The target was a DNA breaking-rejoining protein from Sphingomonadales.

Target sequence: MAFSPVLAQAVSRITFAKGNDNASVTGSINSRQYRDYKLRVGAHQSLGVSLITEGNAYFNILPPGSKDVAVYNSSTNGNDATGIETVAGDYTIRVYLMGAAKYSKKPVSYQLSVSVM

Starting binder sequence: DDELAKIAEKIEKEFKEYLKQIKKLVKKYLKKQGIENLKKVYEEVLKKYFPDVEVELYLTPDDIVHDIAFDLVLLEKLNKEKAKELIKYLKEN

Modelled complex:
């Protein structure tokens, strides 16, 4: 992994180093917090998203222009999304907590990996 | 606080099958009554016991079902009689 920026609670943008088709970021949230990661992609690409965590964190993939309708929901389908065919534009990957983690002030840490091929 | 978080962790570890049953019930209500009616149930009943929860966070309907089901099971540990009334309401509607 060539790049791992420090995360804030605000919306973040994921970019790839020249020649790379993937990136990884780390983050931490608690309770009802959520974090949005923006990713610009082209049409007809294959998007992959993986979330590694020891806690109860999940992600949704929102297509360009969507505020709450996801093309992938990891709380139902697992923290490893593969082969999502894209339209051109800004995707939002929203990381959030479910279950018991929503009642705890302890941070849940994660590593979010993204690939576009 | 810490006590609520401990009960919530116990639910995740020890009541998985029961939680699945409650999720099926909530999902059935969602299909029959729609998302706006499900949000009303949450806001009028569950938010009184869990005031820091916001249903309008940008969650999918499936996330909302899971969230409400979890809070129902948690409510049952805190106020069994109220939880039974709400579960009965969801079954009957």
């Amino acid at each position: 992994m060539a790049f791992s920026p420090v995360l804030a609670q605000a919306v973040s943008r994921i970019t790839f180093a020249k020649g790379n088709d993937n990136a990884s970021v780390t983050g931490s949230i608690n309770s009802r917090q959520y974090r949005d990661y923006k990713l610009r992609v082209g049409a007809h690409q294959s998007l992959g998203v993986s979330l590694i965590t020891e806690g109860n964190a999940y992600f949704n993939i929102l297509p360009p222009g969507s505020k709450d309708v996801a093309v992938y929901n990891s709380s139902t389908n697992g923290n490893d999304a593969t082969g999502i065919e894209t339209v051109a534009g800004d995707y939002t990957i929203r990381v959030y907590l479910m279950g018991a983690a929503k009642y705890s002030k302890k941070p849940v840490s994660y590593q979010l990996s993204v690939s576009v091929m | 606080d810490d006590e609520l978080a401990k009960i919530a962790e116990k639910i995740e570890k020890e009541f998985k099958e029961y939680l699945k049953q409650i999720k099926k019930l909530v999902k059935k209500y969602l299909k029959k009554q729609g998302i706006e009616n499900l949000k009303k149930v949450y806001e009028e009943v569950l938010k009184k016991y869990f005031p820091d929860v916001e249903v309008e966070l940008y969650l999918t309907p499936d996330d909302i079902v899971h969230d409400i089901a979890f809070d129902l099971v948690l409510l049952e540990k805190l106020n069994k009689e109220k939880a039974k009334e709400l579960i009965k309401y969801l079954k009957e509607n």

All structures and binding effects described here were predicted by computation, and none was measured.

## Variant 1: positions 57 and 66

The binder variant with leucine 57 to lysine and histidine 66 to aspartate was predicted to engage the target far less strongly than the starting design. His66 had rested against target Met98, while Leu57 had made no steady contact. No reliable bound structure emerged, so neither change could be singled out.

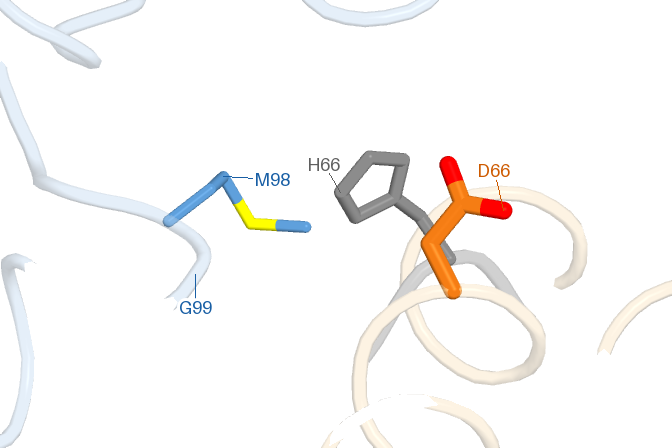
Histidine 66 to aspartate near target Met98 and Gly99, with the old side chain gray, the new one orange and target residues blue. Here and below, any dashes link polar atoms that lie close in one sampled model; the discussion ignores those that don't recur across predictions.

## Variant 2: positions 62, 70 and 71

With aspartate 62 to glutamate, phenylalanine 70 to histidine and aspartate 71 to leucine, the modelled hold on the target weakened. Phe70 had covered target Gly99, Ala100 and Tyr103, Asp71 had hydrogen-bonded to that tyrosine, and Asp62 had lacked a steady partner. The variant could not be placed confidently, but a more polar ring and a lost hydrogen-bonding group were plausible costs.

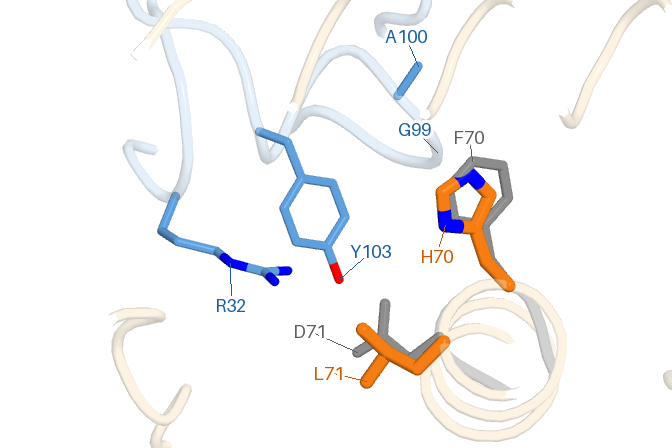
Phenylalanine 70 to histidine and aspartate 71 to leucine, laid onto the earlier pose beside target Arg32, Gly99, Ala100 and Tyr103.

## Variant 3: position 11

Isoleucine 11 to valine raised predicted binding, and this variant became the running best. Neither side chain, in the binder's first helix, touched the target steadily. Binder Ala8 gained packing against target Tyr103, while binder Glu12 lost it against target Gly99. The smaller valine may have let the helix settle differently.

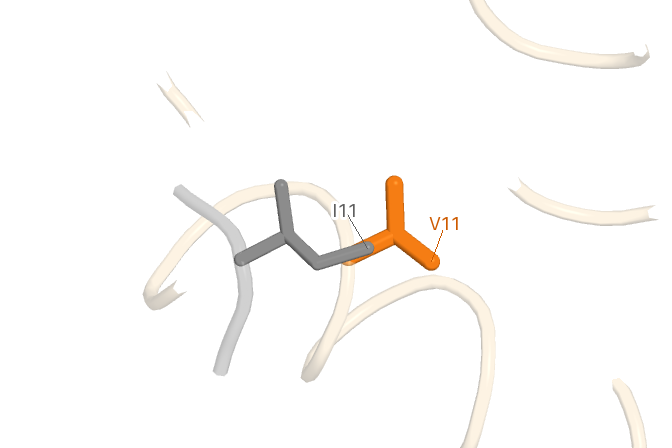
Isoleucine 11 to valine, with no target residue close enough to be drawn.

## Variant 4: positions 4 and 70

Leucine 4 to isoleucine and phenylalanine 70 to tyrosine together reduced predicted affinity. Ile4 still leaned on target Tyr103. Tyr70 kept contact with target Gly99 and Tyr103 but traded packing on Ala100 for a hydrogen bond to its backbone. Binder Asp63 also lost its bond to target Asn73 and its packing on Tyr96, which may have outweighed the new bond.

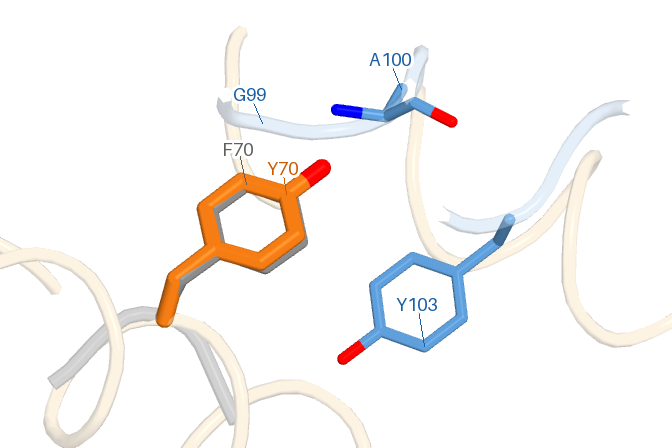
Phenylalanine 70 to tyrosine beside target Gly99, Ala100 and Tyr103.

## Variant 5: position 67

With aspartate 67 to leucine, the binder was expected to bind about as before, and the running best stood. This third-helix aspartate had formed salt bridges with target Arg32 and Lys102, whereas leucine only packed against the lysine. Binder Thr60 gained contacts with target Ala70 and Asn73. Either these compensated or the salt bridges had been worth little.

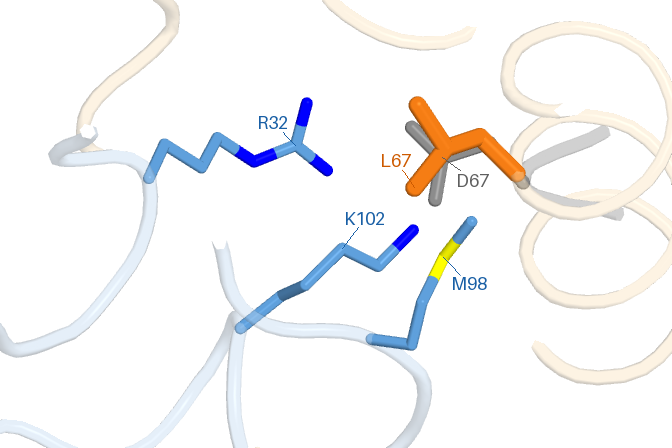
Aspartate 67 to leucine near target Arg32, Met98 and Lys102.

## Variant 6: positions 66 and 70

Modelling histidine 66 to aspartate with phenylalanine 70 to isoleucine suggested essentially unchanged binding, and neither was kept. Asp66 only grazed target Met98, and Ile70 retained target Gly99 and Tyr103 but not Ala100. New hydrogen bonds from binder Asp2 to target Ser104 and from the binder's Asp71 backbone to target Tyr103 may have offset these and other losses. Asp66 was tolerable here, so it seemed unlikely to explain variant 1 alone.

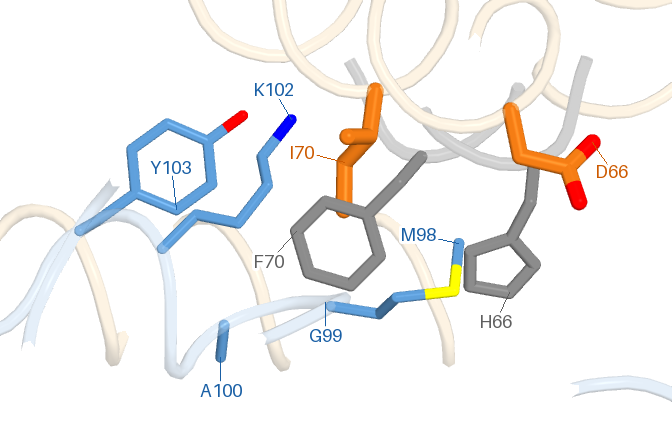
Phenylalanine 70 to isoleucine and histidine 66 to aspartate near target Met98, Gly99, Ala100, Lys102 and Tyr103.

## Variant 7: positions 59, 63 and 74

The variant combining leucine 59 to methionine, aspartate 63 to asparagine and leucine 74 to lysine engaged the target far less strongly in the model than the running best did. No dependable pose was found. The leucines had packed on target Tyr96 and Tyr103, respectively, and Asp63 had hydrogen-bonded to target Asn60, Asn73, Ser75 and Tyr96. Asparagine turns one accepting oxygen into a donor group, and lysine put charge at a hydrophobic contact. Either could have hurt.

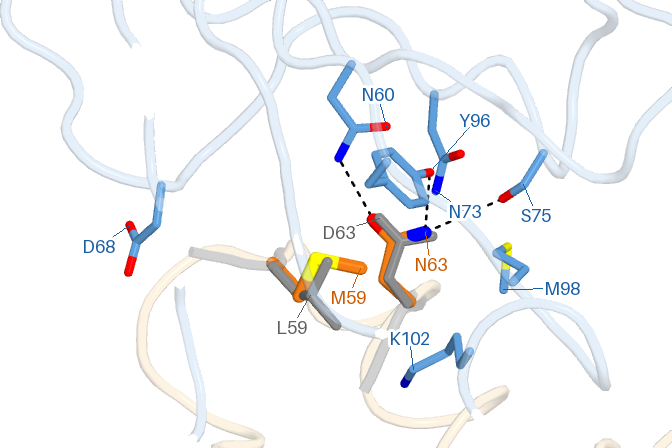
Aspartate 63 to asparagine and leucine 59 to methionine near target Asn60, Asn73, Ser75, Tyr96 and Met98.

## Variant 8: position 8

Alanine 8 to phenylalanine left the target held far more weakly, by prediction. Ala8 had fitted against target Ala100 and Tyr103, and its replacement gave no trustworthy complex. Since this change came alone, the likely reading was that the first helix lay too close to the target to accommodate a ring.

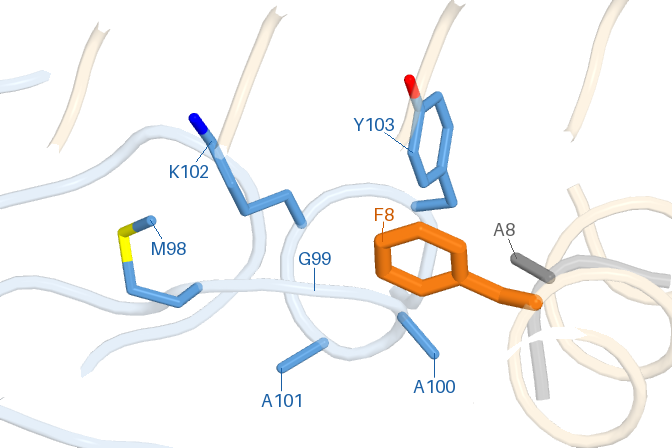
Alanine 8 to phenylalanine, laid onto the earlier pose beside target Met98 through Tyr103.

## Variant 9: positions 56 and 70

Glutamate 56 to arginine with phenylalanine 70 to methionine increased computed binding, and both entered the running best. In the binder's loop, Glu56 had formed a salt bridge with target Arg32. Arg56 instead packed against target Arg32 and Lys102 and hydrogen-bonded to the Leu97 backbone, so its reach may have outweighed the like charges.

Met70 gave up phenylalanine's packing and merely brushed target Tyr103. Binder Ala5 gained contacts with target Tyr103 and Ser104, while binder Asp67 lost its bridge to target Arg32. The two changes were not tested separately.

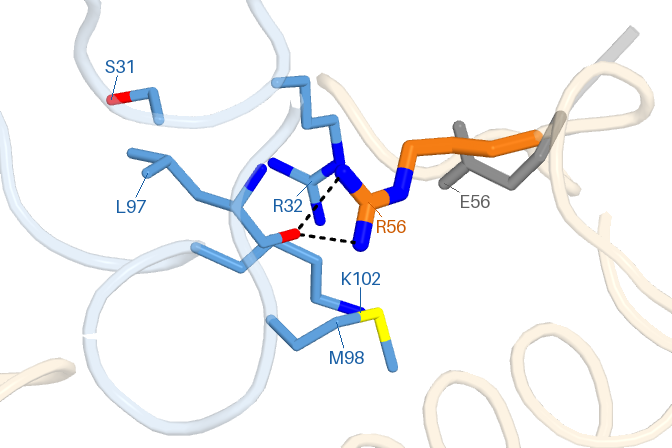
Glutamate 56 to arginine near target Ser31, Arg32, Leu97, Met98 and Lys102.

## Variant 10: positions 63 and 70

Aspartate 63 to glutamine and methionine 70 to phenylalanine lowered predicted affinity. Gln63 kept the hydrogen bonds to target Asn73, Ser75 and Tyr96 and added Asn60, while Phe70 again covered target Gly99, Ala100 and Tyr103. However, binder Asp2, Ala5 and Glu9 each lost a contact, and binder Arg56 lay near the like charge of target Lys102. These costs may have exceeded the local gains.

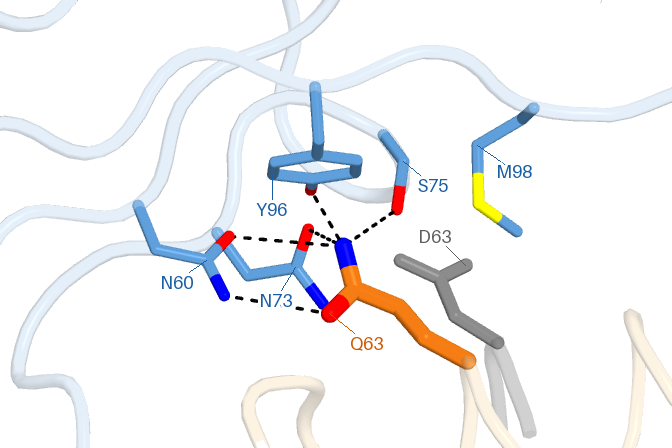
Aspartate 63 to glutamine among target Asn60, Asn73, Ser75, Tyr96 and Met98.

## Variant 11: positions 56, 59 and 63

With arginine 56 to alanine, leucine 59 to phenylalanine and aspartate 63 to glutamate, the binder was expected to bind far less avidly. Ala56 lost all of arginine's contacts, and Glu63 retained only the hydrogen bond to target Tyr96. Phe59 reached target Arg94 as well as Tyr96, but the pose shifted, and binder Asp67 and Asp71 lost polar links to target Lys102. Disturbing several anchors at once probably unseated the binder.

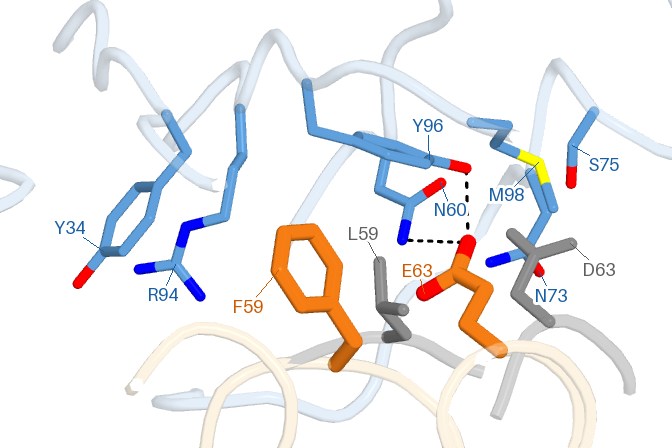
Aspartate 63 to glutamate and leucine 59 to phenylalanine near target Tyr34, Asn60, Asn73, Ser75, Arg94, Tyr96 and Met98.

## Variant 12: positions 9 and 63

Computation on glutamate 9 to proline with aspartate 63 to glutamine suggested about the same binding, and the running best remained. Pro9 preserved packing on target Ala100, although proline tends to strain helices. Gln63 bonded to target Ser75 and Tyr96 but no longer to Asn73. New contacts from binder Tyr58 to target Asn60 and Asp68 may have balanced the losses.

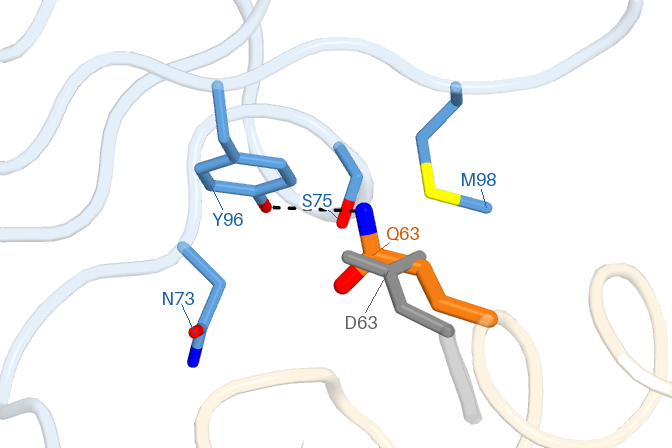
Aspartate 63 to glutamine beside target Asn73, Ser75, Tyr96 and Met98.

## Variant 13: positions 15, 35 and 70

The variant with phenylalanine 15 to glycine, isoleucine 35 to phenylalanine and methionine 70 to phenylalanine was predicted to engage the target more strongly than the running best, and replaced it. Positions 15 and 35, in the first and second helices, made no steady target contact before or after. Phe70 recovered its packing on target Gly99, Ala100 and Tyr103, and binder Glu12 regained a hydrogen bond to target Asn56. The ring plausibly helped, but it had also returned in variant 10, so the credit belonged to the combination.

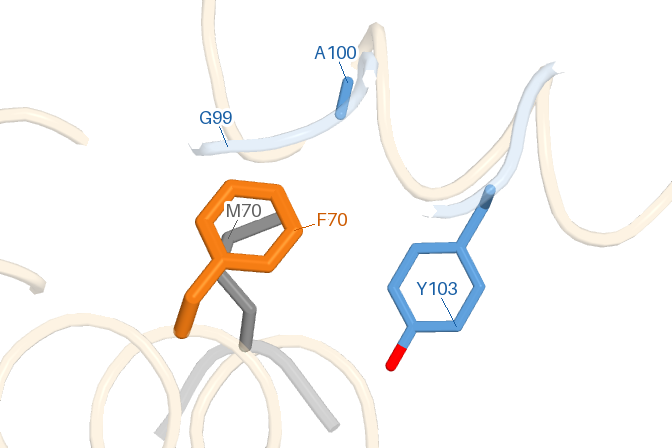
Methionine 70 to phenylalanine against target Gly99, Ala100 and Tyr103.

## Variant 14: positions 9, 57 and 63

Adopting glutamate 9 to proline, leucine 57 to aspartate and aspartate 63 to glutamine would have loosened the predicted hold on the target. Pro9 still met target Ala100, and Asp57, like leucine, only skimmed target Asp68. Gln63 added a bond to target Asn60 but lost packing on Met98. Binder Glu12 lost its bond to target Asn56 and its packing on Ala100, perhaps because proline disturbed the helix.

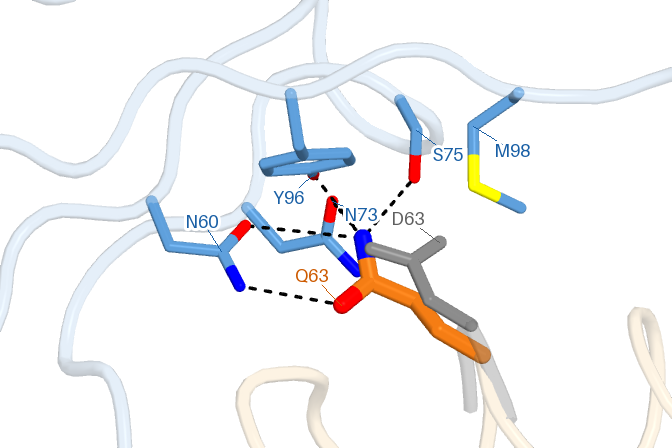
Aspartate 63 to glutamine near target Asn60, Asn73, Ser75, Tyr96 and Met98.

## Variant 15: positions 9 and 63

Glutamate 9 to proline and aspartate 63 to glutamine were tried on the newer running best, and modelled binding dropped sharply. Pro9 kept target Ala100, and Gln63 kept all of aspartate's partners while adding target Asn60. The contacts did not explain the drop. The same pair had been neutral in variant 12, so its effect apparently depended on the surrounding sequence, perhaps on having both proline and Gly15 in one helix.

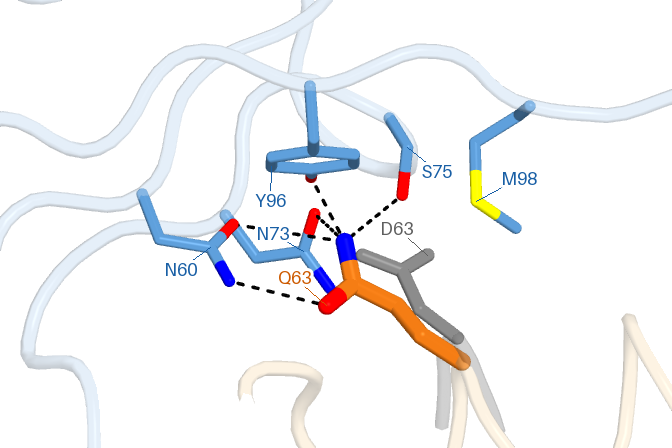
Aspartate 63 to glutamine with target Asn60, Asn73, Ser75, Tyr96 and Met98.

## Variant 16: positions 70 and 74

Phenylalanine 70 to tryptophan with leucine 74 to aspartate greatly reduced predicted affinity. Both original side chains had packed on target Tyr103, and the variant yielded no credible binding arrangement. The larger ring may have crowded target Gly99 and Ala100, or aspartate may have spoiled a hydrophobic contact.

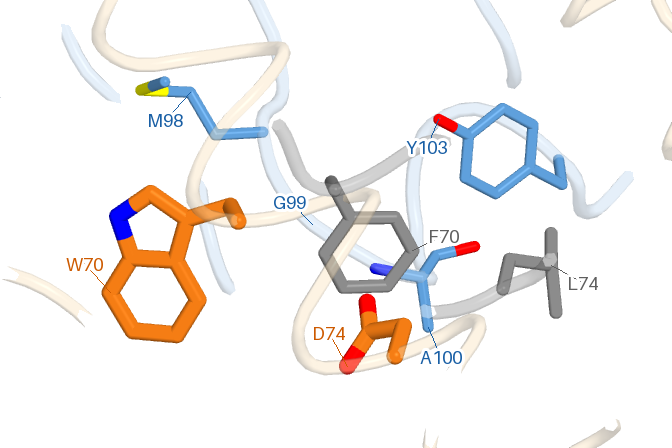
Phenylalanine 70 to tryptophan and leucine 74 to aspartate near target Met98, Gly99, Ala100 and Tyr103.

## Variant 17: positions 9, 33 and 63

With glutamate 9 to proline, glutamine 33 to tyrosine and aspartate 63 to glutamine, the binder was computed to bind much less avidly. Position 33 had no steady target contact either way, and Pro9 stayed against target Ala100. Gln63 again added target Asn60 and lost Met98. These small differences did not account for the decline, which resembled that of variant 15.

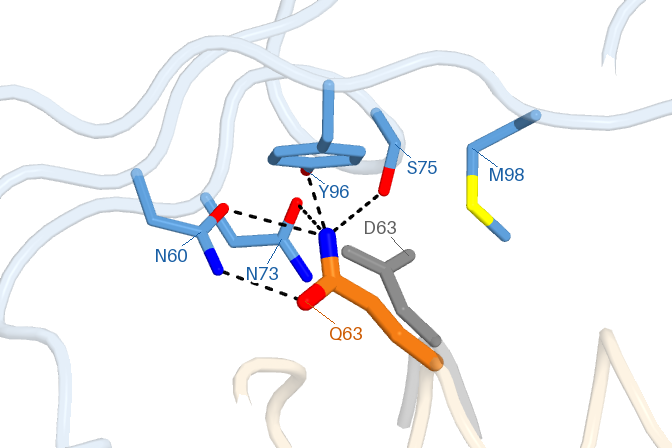
Aspartate 63 to glutamine alongside target Asn60, Asn73, Ser75, Tyr96 and Met98.

## What the predictions favored

Variant 13 was the best design overall, with a confidently modelled interface and far better predicted binding than the start. It carried isoleucine 11 to valine, phenylalanine 15 to glycine, isoleucine 35 to phenylalanine and glutamate 56 to arginine, with Phe70 restored.

Final binder sequence: DDELAKIAEKVEKEGKEYLKQIKKLVKKYLKKQGFENLKKVYEEVLKKYFPDVEVRLYLTPDDIVHDIAFDLVLLEKLNKEKAKELIKYLKEN

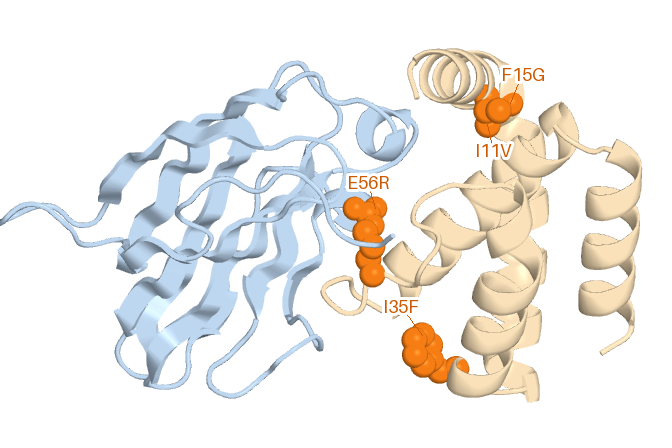
The whole final complex, with the target pale blue, the binder pale orange and side chains that differ from the start as orange spheres.

The predictions favored nonpolar cover for target Gly99, Ala100 and Tyr103, supplied by binder Leu4, a small Ala8, Phe70 and Leu74. Isoleucine and methionine were tolerated at position 70, whereas histidine, tyrosine and tryptophan appeared only in poorer combinations. Binder Leu59 and His66 added packing around target Tyr96 and Met98.

Among polar contacts, they favored a short, acidic Asp63 on the binder facing target Asn73, Ser75 and Tyr96. No variant replacing it improved, although each carried other changes. A long Arg56 on the binder reached the target's Leu97 backbone, and binder Glu12 bonded to target Asn56. Binder Asp67 and Asp71 paired with target Lys102, though the charge at 67 was dispensable when tested.

The clearest thing to avoid was bulk at binder position 8. Charge at 74 and proline at 9 were also suspect, but were seen only in combinations. Extra hydrogen bonds did not guarantee better predicted binding, and a change neutral in one binder sequence could be costly in another.